# Binder mutations against a bacterial nuclear transport factor 2 family protein

The binder covers a surface of strands, helices and loops on a bacterial protein of the nuclear transport factor 2 family, where aromatic and aliphatic side chains lie beside charged ones. All structures and outcomes here are computed predictions about the interface, with nothing measured.

Target sequence: MAWYKSTPATTKGRGPMKLKHLLALAVLTTCAWAQNTASARAEDEAAIRKAALDYVEGWYEGNGDRMQAAVHPSLAKRIARTDAATGKTQLQELSAEQLVKYTRDGGGKKTPPAEQVKDVKILDIFQNAATVRAEMAGWVDYMHLAKVDGQWRIVNVLWATKPKK

Starting binder: MSEAQREMERLLEEFKRAARRVKEKAEREGLPNKQTLAEVSAVMEEPKARAERLLADNPGSGLTKSDVQMFAFFTWNFVEENFDTN

The two are predicted to dock like this:
């Protein structure tokens, strides 16, 4: 068996790391991690905002293809509506297909451009899920988005109308 | 488009006409808003029941549960657009 001994003569490159070298390594590692995190967050925010704006602008334009690109095929869009006479509430639902058709039929084109509201706020992003508040001319949409196959799409909307008066 | 599908479209327009008559009556007679909403709710009952019957009675027509849901959605939209529901 061949034995070799480590020698202390090469210690400068292999010796105990000085405090300055440890701090410098920690700073460089922390900076790289922070830049990667900031870039990934910025990409998610841009894609989420784009999906929400495609929904909102697609609606006003009557652009069903734009709406279809924004929503997941399994979308559920829901509103709770209360009969003022009976006090009974029902939960009404639209599918992606119904929303796209209603958009293409020009449901949103009834809103004059000067009255259009397109206020999109990202409320939270966590992993592959996000929450957005989109204020429109006559209502507010609370959206849930999911990242599905690398693409952010709207999967739920809960909405409510603004008071008329 | 099937005859049942055309009847669904006519039914929505029949509701809108009935609701407009309620609005005109309320304005003419000075009805309180609570009473006006009760009358709109009452005129909605028959069209809703007819929409459900159209689906049930016409299998294979192309009508679906989705069409009845859209009927309900549009009737509520019309009421919210034309009456004070707050």
């Amino acid at each position: 068996m061949a034995w070799y001994k480590s020698t202390p003569a090469t210690t400068k490159g292999r010796g105990p790391m000085k405090l300055k070298h440890l701090l410098a390594l920690a700073v460089l590692t922390t900076c790289a991690w922070a830049q990667n995190t900031a870039s990934a967050r910025a990409e998610d925010e841009a894609a989420i905002r784009k999906a929400a704006l495609d929904y909102v602008e697609g609606w006003y334009e009557g652009n069903g293809d734009r709406m279809q690109a924004a929503v997941h095929p399994s979308l559920a869009k829901r509103i709770a509506r209360t009969d003022a006479a009976t006090g009974k509430t029902q939960l009404q639902e639209l599918s992606a297909e119904q929303l796209v058709k209603y958009t293409r039929d020009g449901g949103g084109k009834k809103t004059p451009p000067a009255e259009q509201v397109k206020d999109v706020k990202i409320l939270d992003i966590f992993q592959n899920a996000a929450t957005v508040r989109a204020e429109m001319a006559g209502w507010v949409d609370y959206m849930h988005l999911a990242k599905v196959d690398g693409q952010w799409r709207i999967v739920n909307v809960l909405w409510a109308t603004k008071p008329k008066k | 488009m099937s005859e049942a599908q055309r009847e669904m479209e006519r039914l929505l327009e029949e509701f809108k006409r009935a609701a407009r008559r309620v609005k005109e009556k309320a304005e003419r007679e000075g009805l309180p808003n609570k009473q006006t909403l009760a009358e709109v709710s009452a005129v909605m009952e028959e069209p809703k029941a007819r929409a459900e019957r159209l689906l049930a009675d016409n299998p294979g027509s192309g009508l679906t549960k989705s069409d009845v849901q859209m009927f309900a959605f549009f009737t509520w939209n019309f009421v919210e657009e034309n009456f004070d529901t707050n």

The binder's third helix lies across target R81, L94, Q98, Y102 and W159, while its second helix reaches target D83 and A84. Target residues are labelled as such throughout, and all others belong to the binder. Each mutant is built on the running best, initially the starting binder, and compared with it.

## 1. Positions 41 and 77

The mutations are S to H at position 41 and N to W at position 77. S41 hydrogen-bonds to target D83, and N77 to target R81.

Computed binding holds about level, and the running best stays. In a shifted pose, H41 rests against target A84, and W77 against target W139, W159 and T161. The new packing may offset the lost hydrogen bonds.

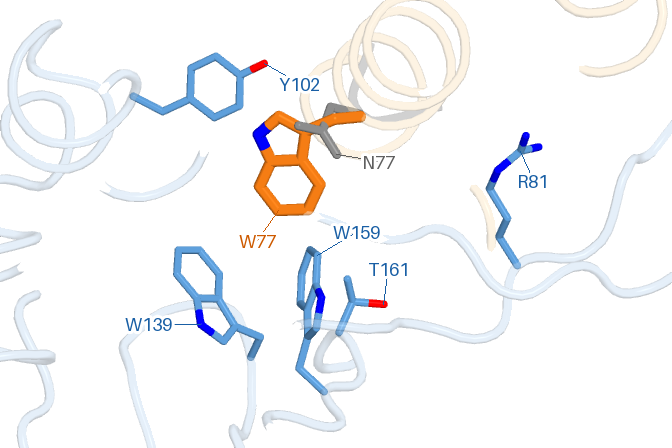
N to W at position 77 near target R81, W139 and W159, with the old side chain gray, the new one orange and target residues blue. Throughout, dashed lines are the polar contacts of just the one model drawn; the text counts only contacts that most of the models share.

## 2. Positions 74 and 83

This mutant carries F to L at position 74 and F to Q at position 83. F74 lies against target Y102, while F83, in a loop, grazes target K164.

It underperforms badly in silico, with no reliable placement on the target. Losing the ring beside target Y102 is a plausible cause, though the mutations are not separated.

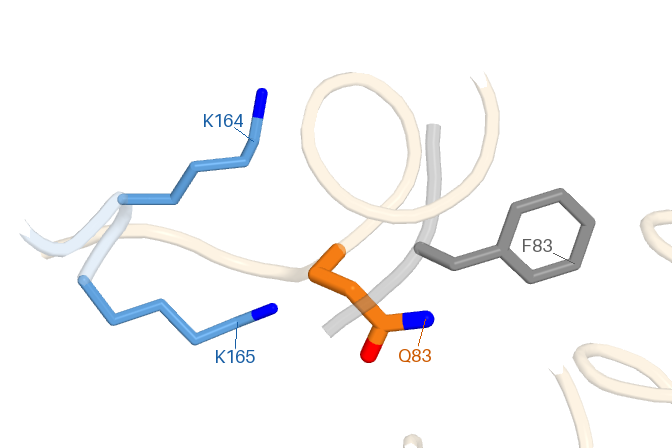
F to Q at position 83, overlaid on the earlier pose, with target K164 and K165.

## 3. Positions 73 and 74

F to Q at position 73 comes with F to W at position 74. F73 nestles among target L94, Y102 and W159, and F74 shares target Y102.

Computed binding drops steeply, and the pose becomes uncertain. A polar amide probably suits this hydrophobic patch poorly, and the larger ring next door may add strain.

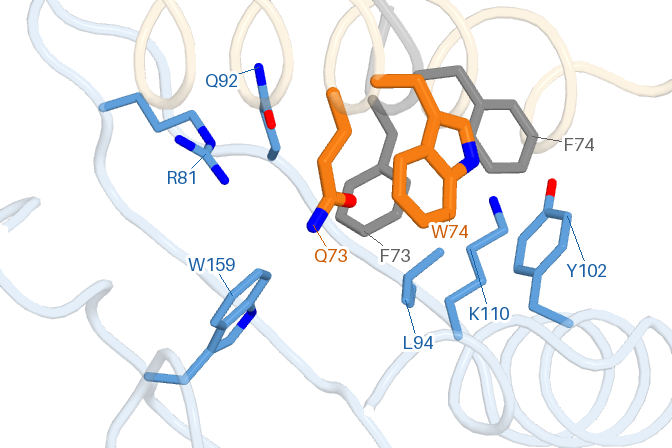
F to Q at position 73 and F to W at position 74, with target L94, Y102 and W159.

## 4. Positions 38 and 44

Helix 2 receives A to R at position 38 and M to K at position 44. A38 brushes target A85, and M44 has no consistent partner.

The mutant outperforms in silico and becomes the running best, carrying both mutations forward. R38 packs against target A85, and K44 forms a salt bridge with target D83. E80 gains a backbone hydrogen bond with target K164, while W76 leaves target Q92. Long, basic side chains seem suited to reaching this acidic site and its adjoining loop, though neither mutation can be credited alone.

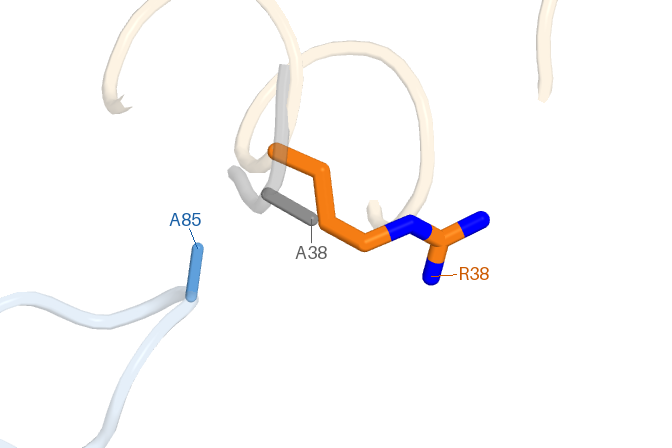
A to R at position 38, beside target A85.

## 5. Positions 38 and 80

The mutations are R to H at position 38 and E to M at position 80. R38 contacts target A85, while E80 pairs with target R81 and has the backbone hydrogen bond with target K164.

Computed binding goes down. H38 and M80 only skim target A85 and K164, respectively, and S41 loses its bond to target D83. Methionine cannot balance the charge of target R81, which likely contributes.

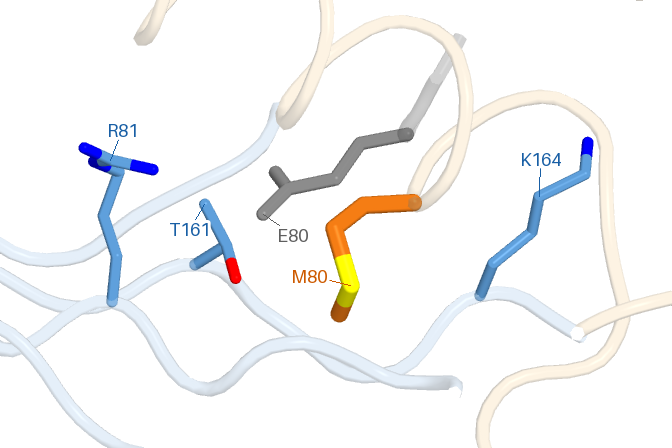
E to M at position 80, with target R81, T161 and K164.

## 6. Positions 70, 73 and 77

Helix 3 takes M to S at position 70, F to P at position 73 and N to Q at position 77. M70 covers target L94 and Q98, F73 sits in the hydrophobic patch, and N77 bonds to target R81.

In silico the mutant underperforms by a wide margin and has no dependable pose. Much nonpolar surface is gone, and proline may also distort the helix.

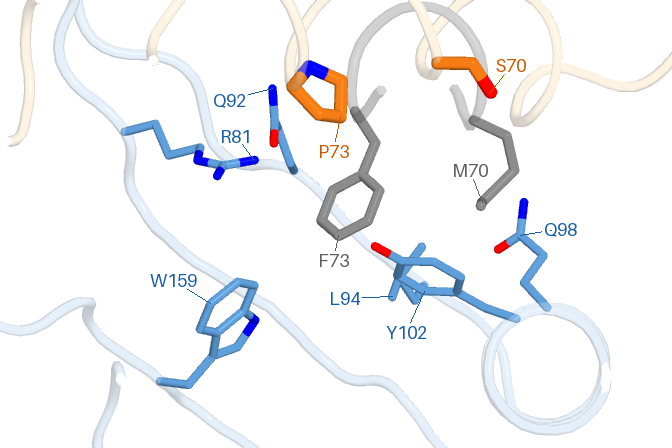
F to P at position 73 and M to S at position 70, overlaid on the earlier pose, with target L94, Q98, Y102 and W159.

## 7. Positions 73, 74 and 81

Here F to R at position 73 and F to R at position 74 accompany E to V at position 81. Both rings touch target Y102, and E81 forms a salt bridge with target K110.

Computed binding falls sharply, leaving no trustworthy arrangement. The arginines would bring charge onto a hydrophobic patch near target R81, probably at a cost in both desolvation and repulsion.

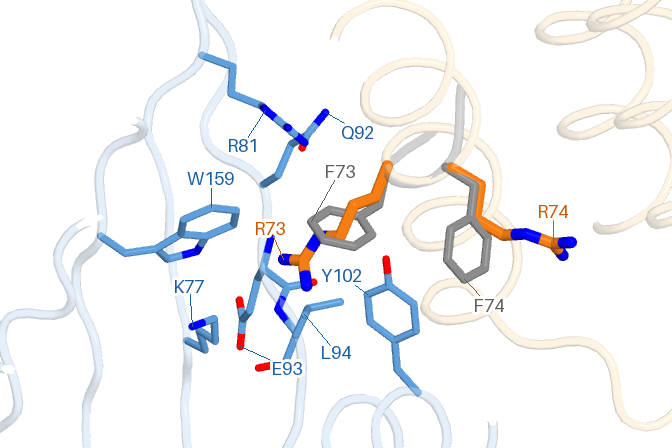
F to R at positions 73 and 74, overlaid on the earlier pose, with target R81, L94, Y102 and W159.

## 8. Positions 44, 76 and 81

This mutant combines K to R at position 44, W to Q at position 76 and E to R at position 81. K44 pairs with target D83, and E81 with target K110. W76 spreads over target R81, T82, D83 and Q90.

It heavily underperforms in silico, and its placement is unresolved. Losing the broad ring and putting a positive charge near target lysines could both matter.

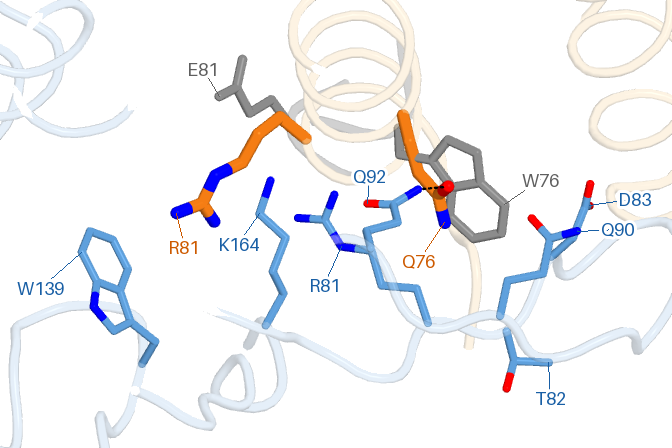
W to Q at position 76 and E to R at position 81, with target R81, D83, Q90 and K164.

## 9. Positions 69 and 76

Q to N at position 69 joins W to S at position 76. Q69 lightly touches target E93 and Q98, and W76 covers the strand around target R81.

Computed binding goes down a long way. N69 just reaches target E93, while S76 touches target R81 and hydrogen-bonds to target Q92. New backbone hydrogen bonds link A72 to target Q92 and F73 to target R81, but these apparently cannot replace the tryptophan's surface.

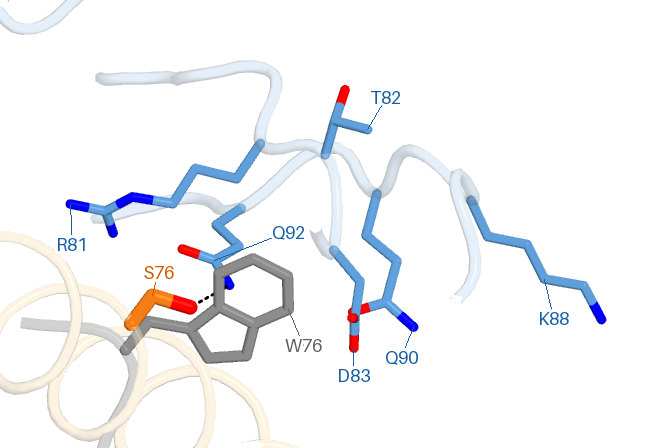
W to S at position 76, with target R81, T82, D83, Q90 and Q92.

## 10. Positions 44 and 80

The mutations are K to R at position 44 and E to M at position 80. The old residues form salt bridges with target D83 and R81, respectively.

The mutant underperforms severely in silico, without a convincing pose. As in mutant 5, the acid facing target R81 is gone. The deeper loss suggests that arginine may also be an imperfect substitute for K44.

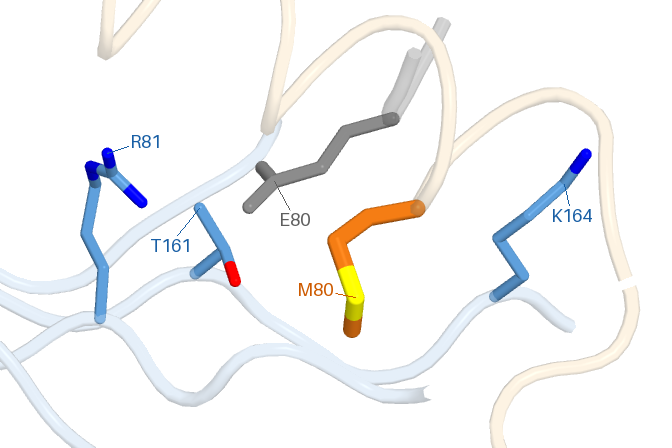
E to M at position 80, near target R81 and K164.

## 11. Positions 38 and 74

R to L at position 38 is paired with F to W at position 74. R38 rests on target A85, and F74 on target Y102.

Computed binding declines. Both new residues keep those partners, but F73 loses target Y102. The larger ring may crowd its neighbour, although the lost arginine could also count.

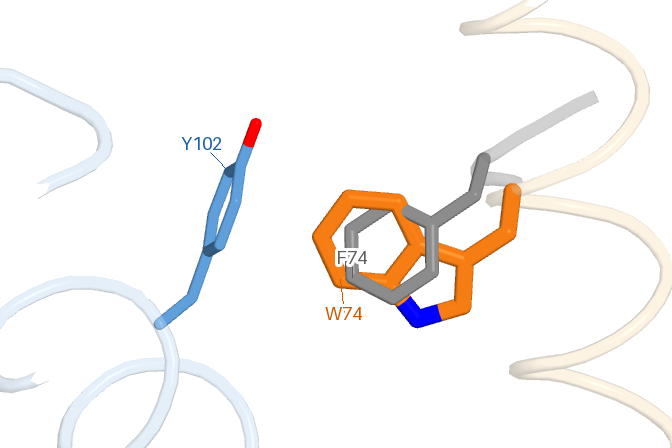
F to W at position 74, beside target Y102.

## 12. Positions 80 and 81

This mutant has E to D at position 80 and E to D at position 81. E80 engages target R81 and K164, and E81 pairs with target K110.

Computed binding is essentially unchanged, so the running best remains. D80 keeps the salt bridge and backbone hydrogen bond, whereas D81 leaves target K110 and only grazes target K164. Either acid appears to serve at 80, and the bridge to target K110 looks dispensable.

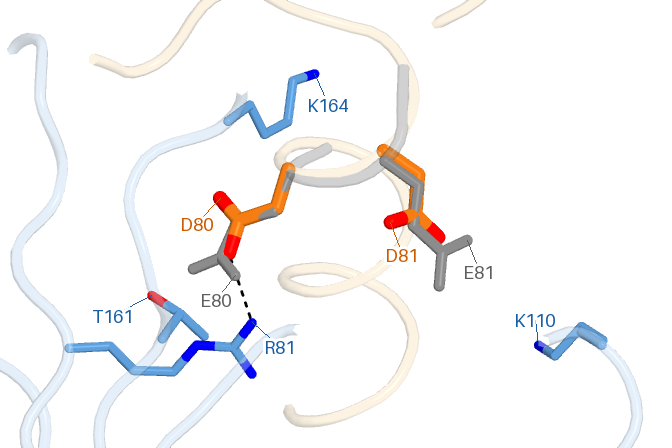
E to D at positions 80 and 81, with target R81, K110 and K164.

## 13. Positions 41, 70 and 81

The mutations are S to R at position 41, M to L at position 70 and E to G at position 81. S41 bonds to target D83, M70 lies on target L94 and Q98, and E81 pairs with target K110.

Computed binding plunges, and no pose is well supported. A bulky arginine, a branched leucine or a helix-loosening glycine could each be responsible.

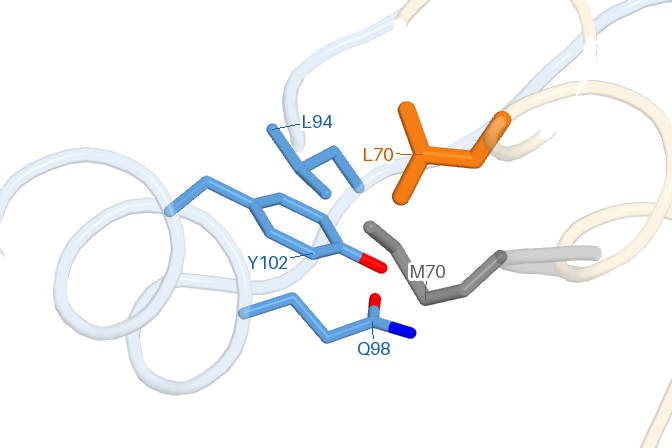
M to L at position 70, with target L94, Q98 and Y102.

## 14. Positions 73, 76 and 77

F to N at position 73 comes with W to Y at position 76 and N to D at position 77. F73 touches target L94, Y102 and W159, while W76 and N77 meet the strand carrying target R81.

The mutant underperforms in silico. N73 turns to target Q92 and hydrogen-bonds to target R81. Y76 retains target R81 and D83, and D77 forms a salt bridge with target R81. These polar contacts may partly compensate for leaving the hydrophobic patch.

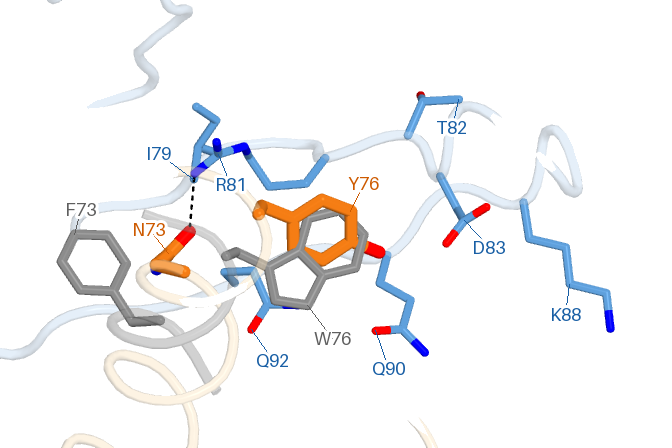
W to Y at position 76 and F to N at position 73, with target R81, D83 and Q92.

## 15. Positions 70, 82 and 85

This mutant carries M to S at position 70, N to Y at position 82 and T to I at position 85. M70 packs against target L94 and Q98, while N82 and T85 skim target K164 and A84, respectively.

Computed binding goes down. S70 hardly reaches its partners, Y82 finds no lasting contact, and I85 brushes target K164. Lost packing at 70 is a likely cost, as is E45 approaching the similarly charged target D83.

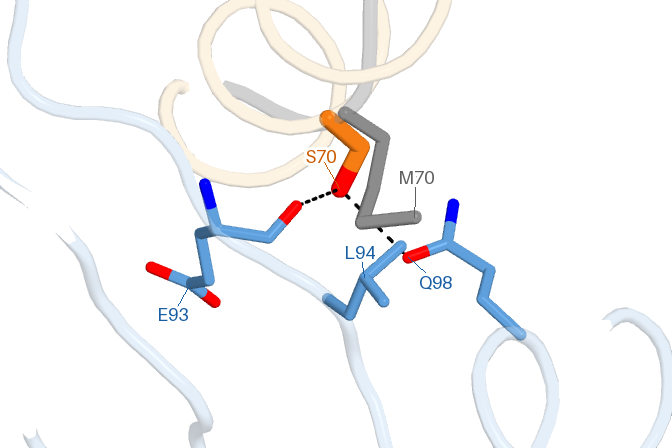
M to S at position 70, with the old binder overlaid on the new pose, near target E93, L94 and Q98.

## 16. Positions 17, 47 and 86

The mutations are R to A at position 17, P to Y at position 47 and N to D at position 86. Neither R17 nor P47 regularly touches the target, and N86 grazes target K164.

The mutant strongly outperforms in silico, and all these mutations pass into the new running best. D86 hydrogen-bonds to the backbone of target K164, while A17 and Y47 make no stable contact. An acid plausibly suits this lysine-rich tail, and removing a proline may steady helix 2, but the contacts alone do not explain so large a gain.

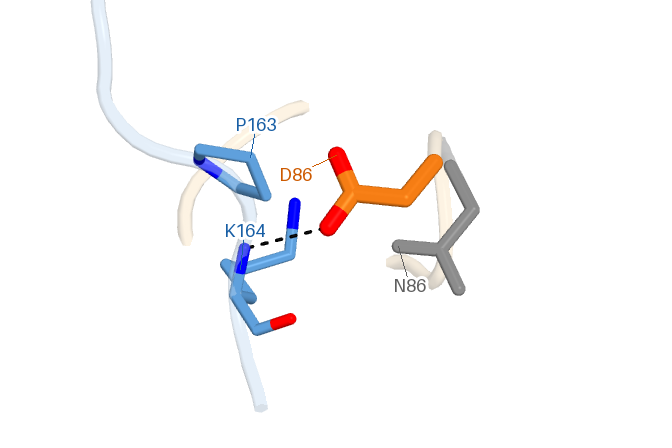
N to D at position 86, with target P163 and K164.

## 17. Positions 66 and 73

S to Q at position 66 accompanies F to W at position 73. S66 hydrogen-bonds to target Q98, and F73 occupies the hydrophobic patch.

Computed binding drops far. Q66 packs against target Q98 and makes a backbone hydrogen bond with it, while W73 keeps the old partners and adds target Q92. The contacts do not account for the loss, though the larger side chains may fit less comfortably.

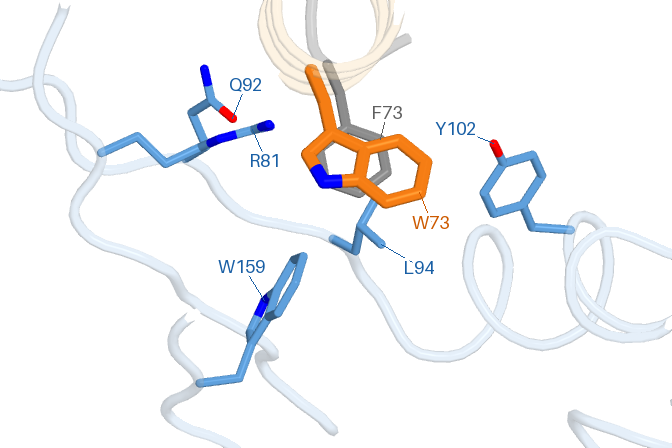
F to W at position 73, with target Q92, L94, Y102 and W159.

## 18. Positions 37 and 74

The mutations are L to R at position 37 and F to L at position 74. L37 lightly touches target A84 and A85, and F74 lies against target Y102.

In silico the mutant underperforms greatly. R37 stays marginal, and L74 loses hold of the target. D86 also loses its hydrogen bond, and E45 nears target D83. Together with mutant 2, this suggests that leucine cannot replace the ring at 74.

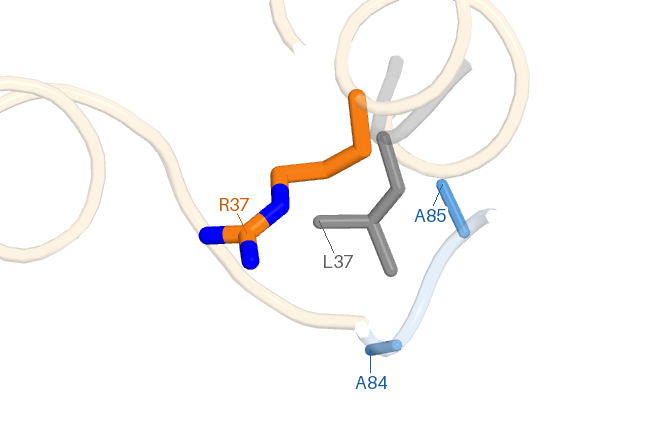
L to R at position 37, near target A84 and A85.

## What the predictions favor

The best design overall is mutant 16, with computed binding far above the start. It carries A17, R38, K44, Y47 and D86.

Final binder: MSEAQREMERLLEEFKAAARRVKEKAEREGLPNKQTLREVSAVKEEYKARAERLLADNPGSGLTKSDVQMFAFFTWNFVEENFDTD

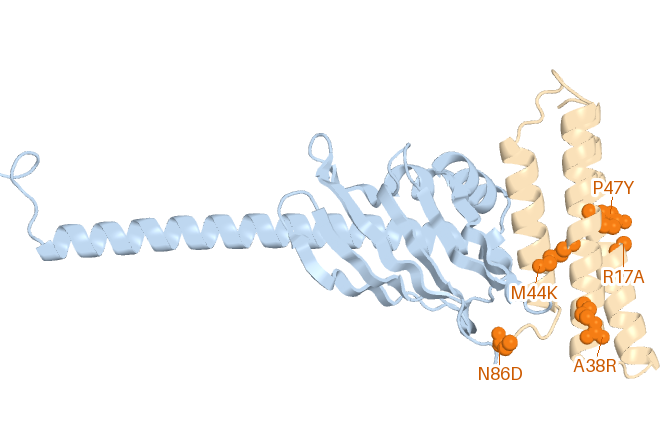
The final complex, with the target pale blue, the binder pale orange and side chains that differ from the start as orange spheres.

The predictions favor a nonpolar core on helix 3: M70 over target L94 and Q98, F73 against target L94, Y102 and W159, F74 beside target Y102, and W76 across target R81 to D83. Every mutant that alters this core underperforms in silico, although always with more than one mutation present.

Around the core, they favor complementary charge: K44 facing target D83, an acid at 80 facing target R81, and D86 at target K164, which T85 also hydrogen-bonds to in the final model. S41, S66 and N77 supply hydrogen bonds to target D83, Q98 and R81, respectively, though positions 41 and 77 tolerate a joint change, and the bridge from 81 to target K110 appears optional.

The predictions argue against shrinking the core, putting polar residues or proline in it, enlarging its phenylalanines to tryptophan, and removing the negative charge at position 80.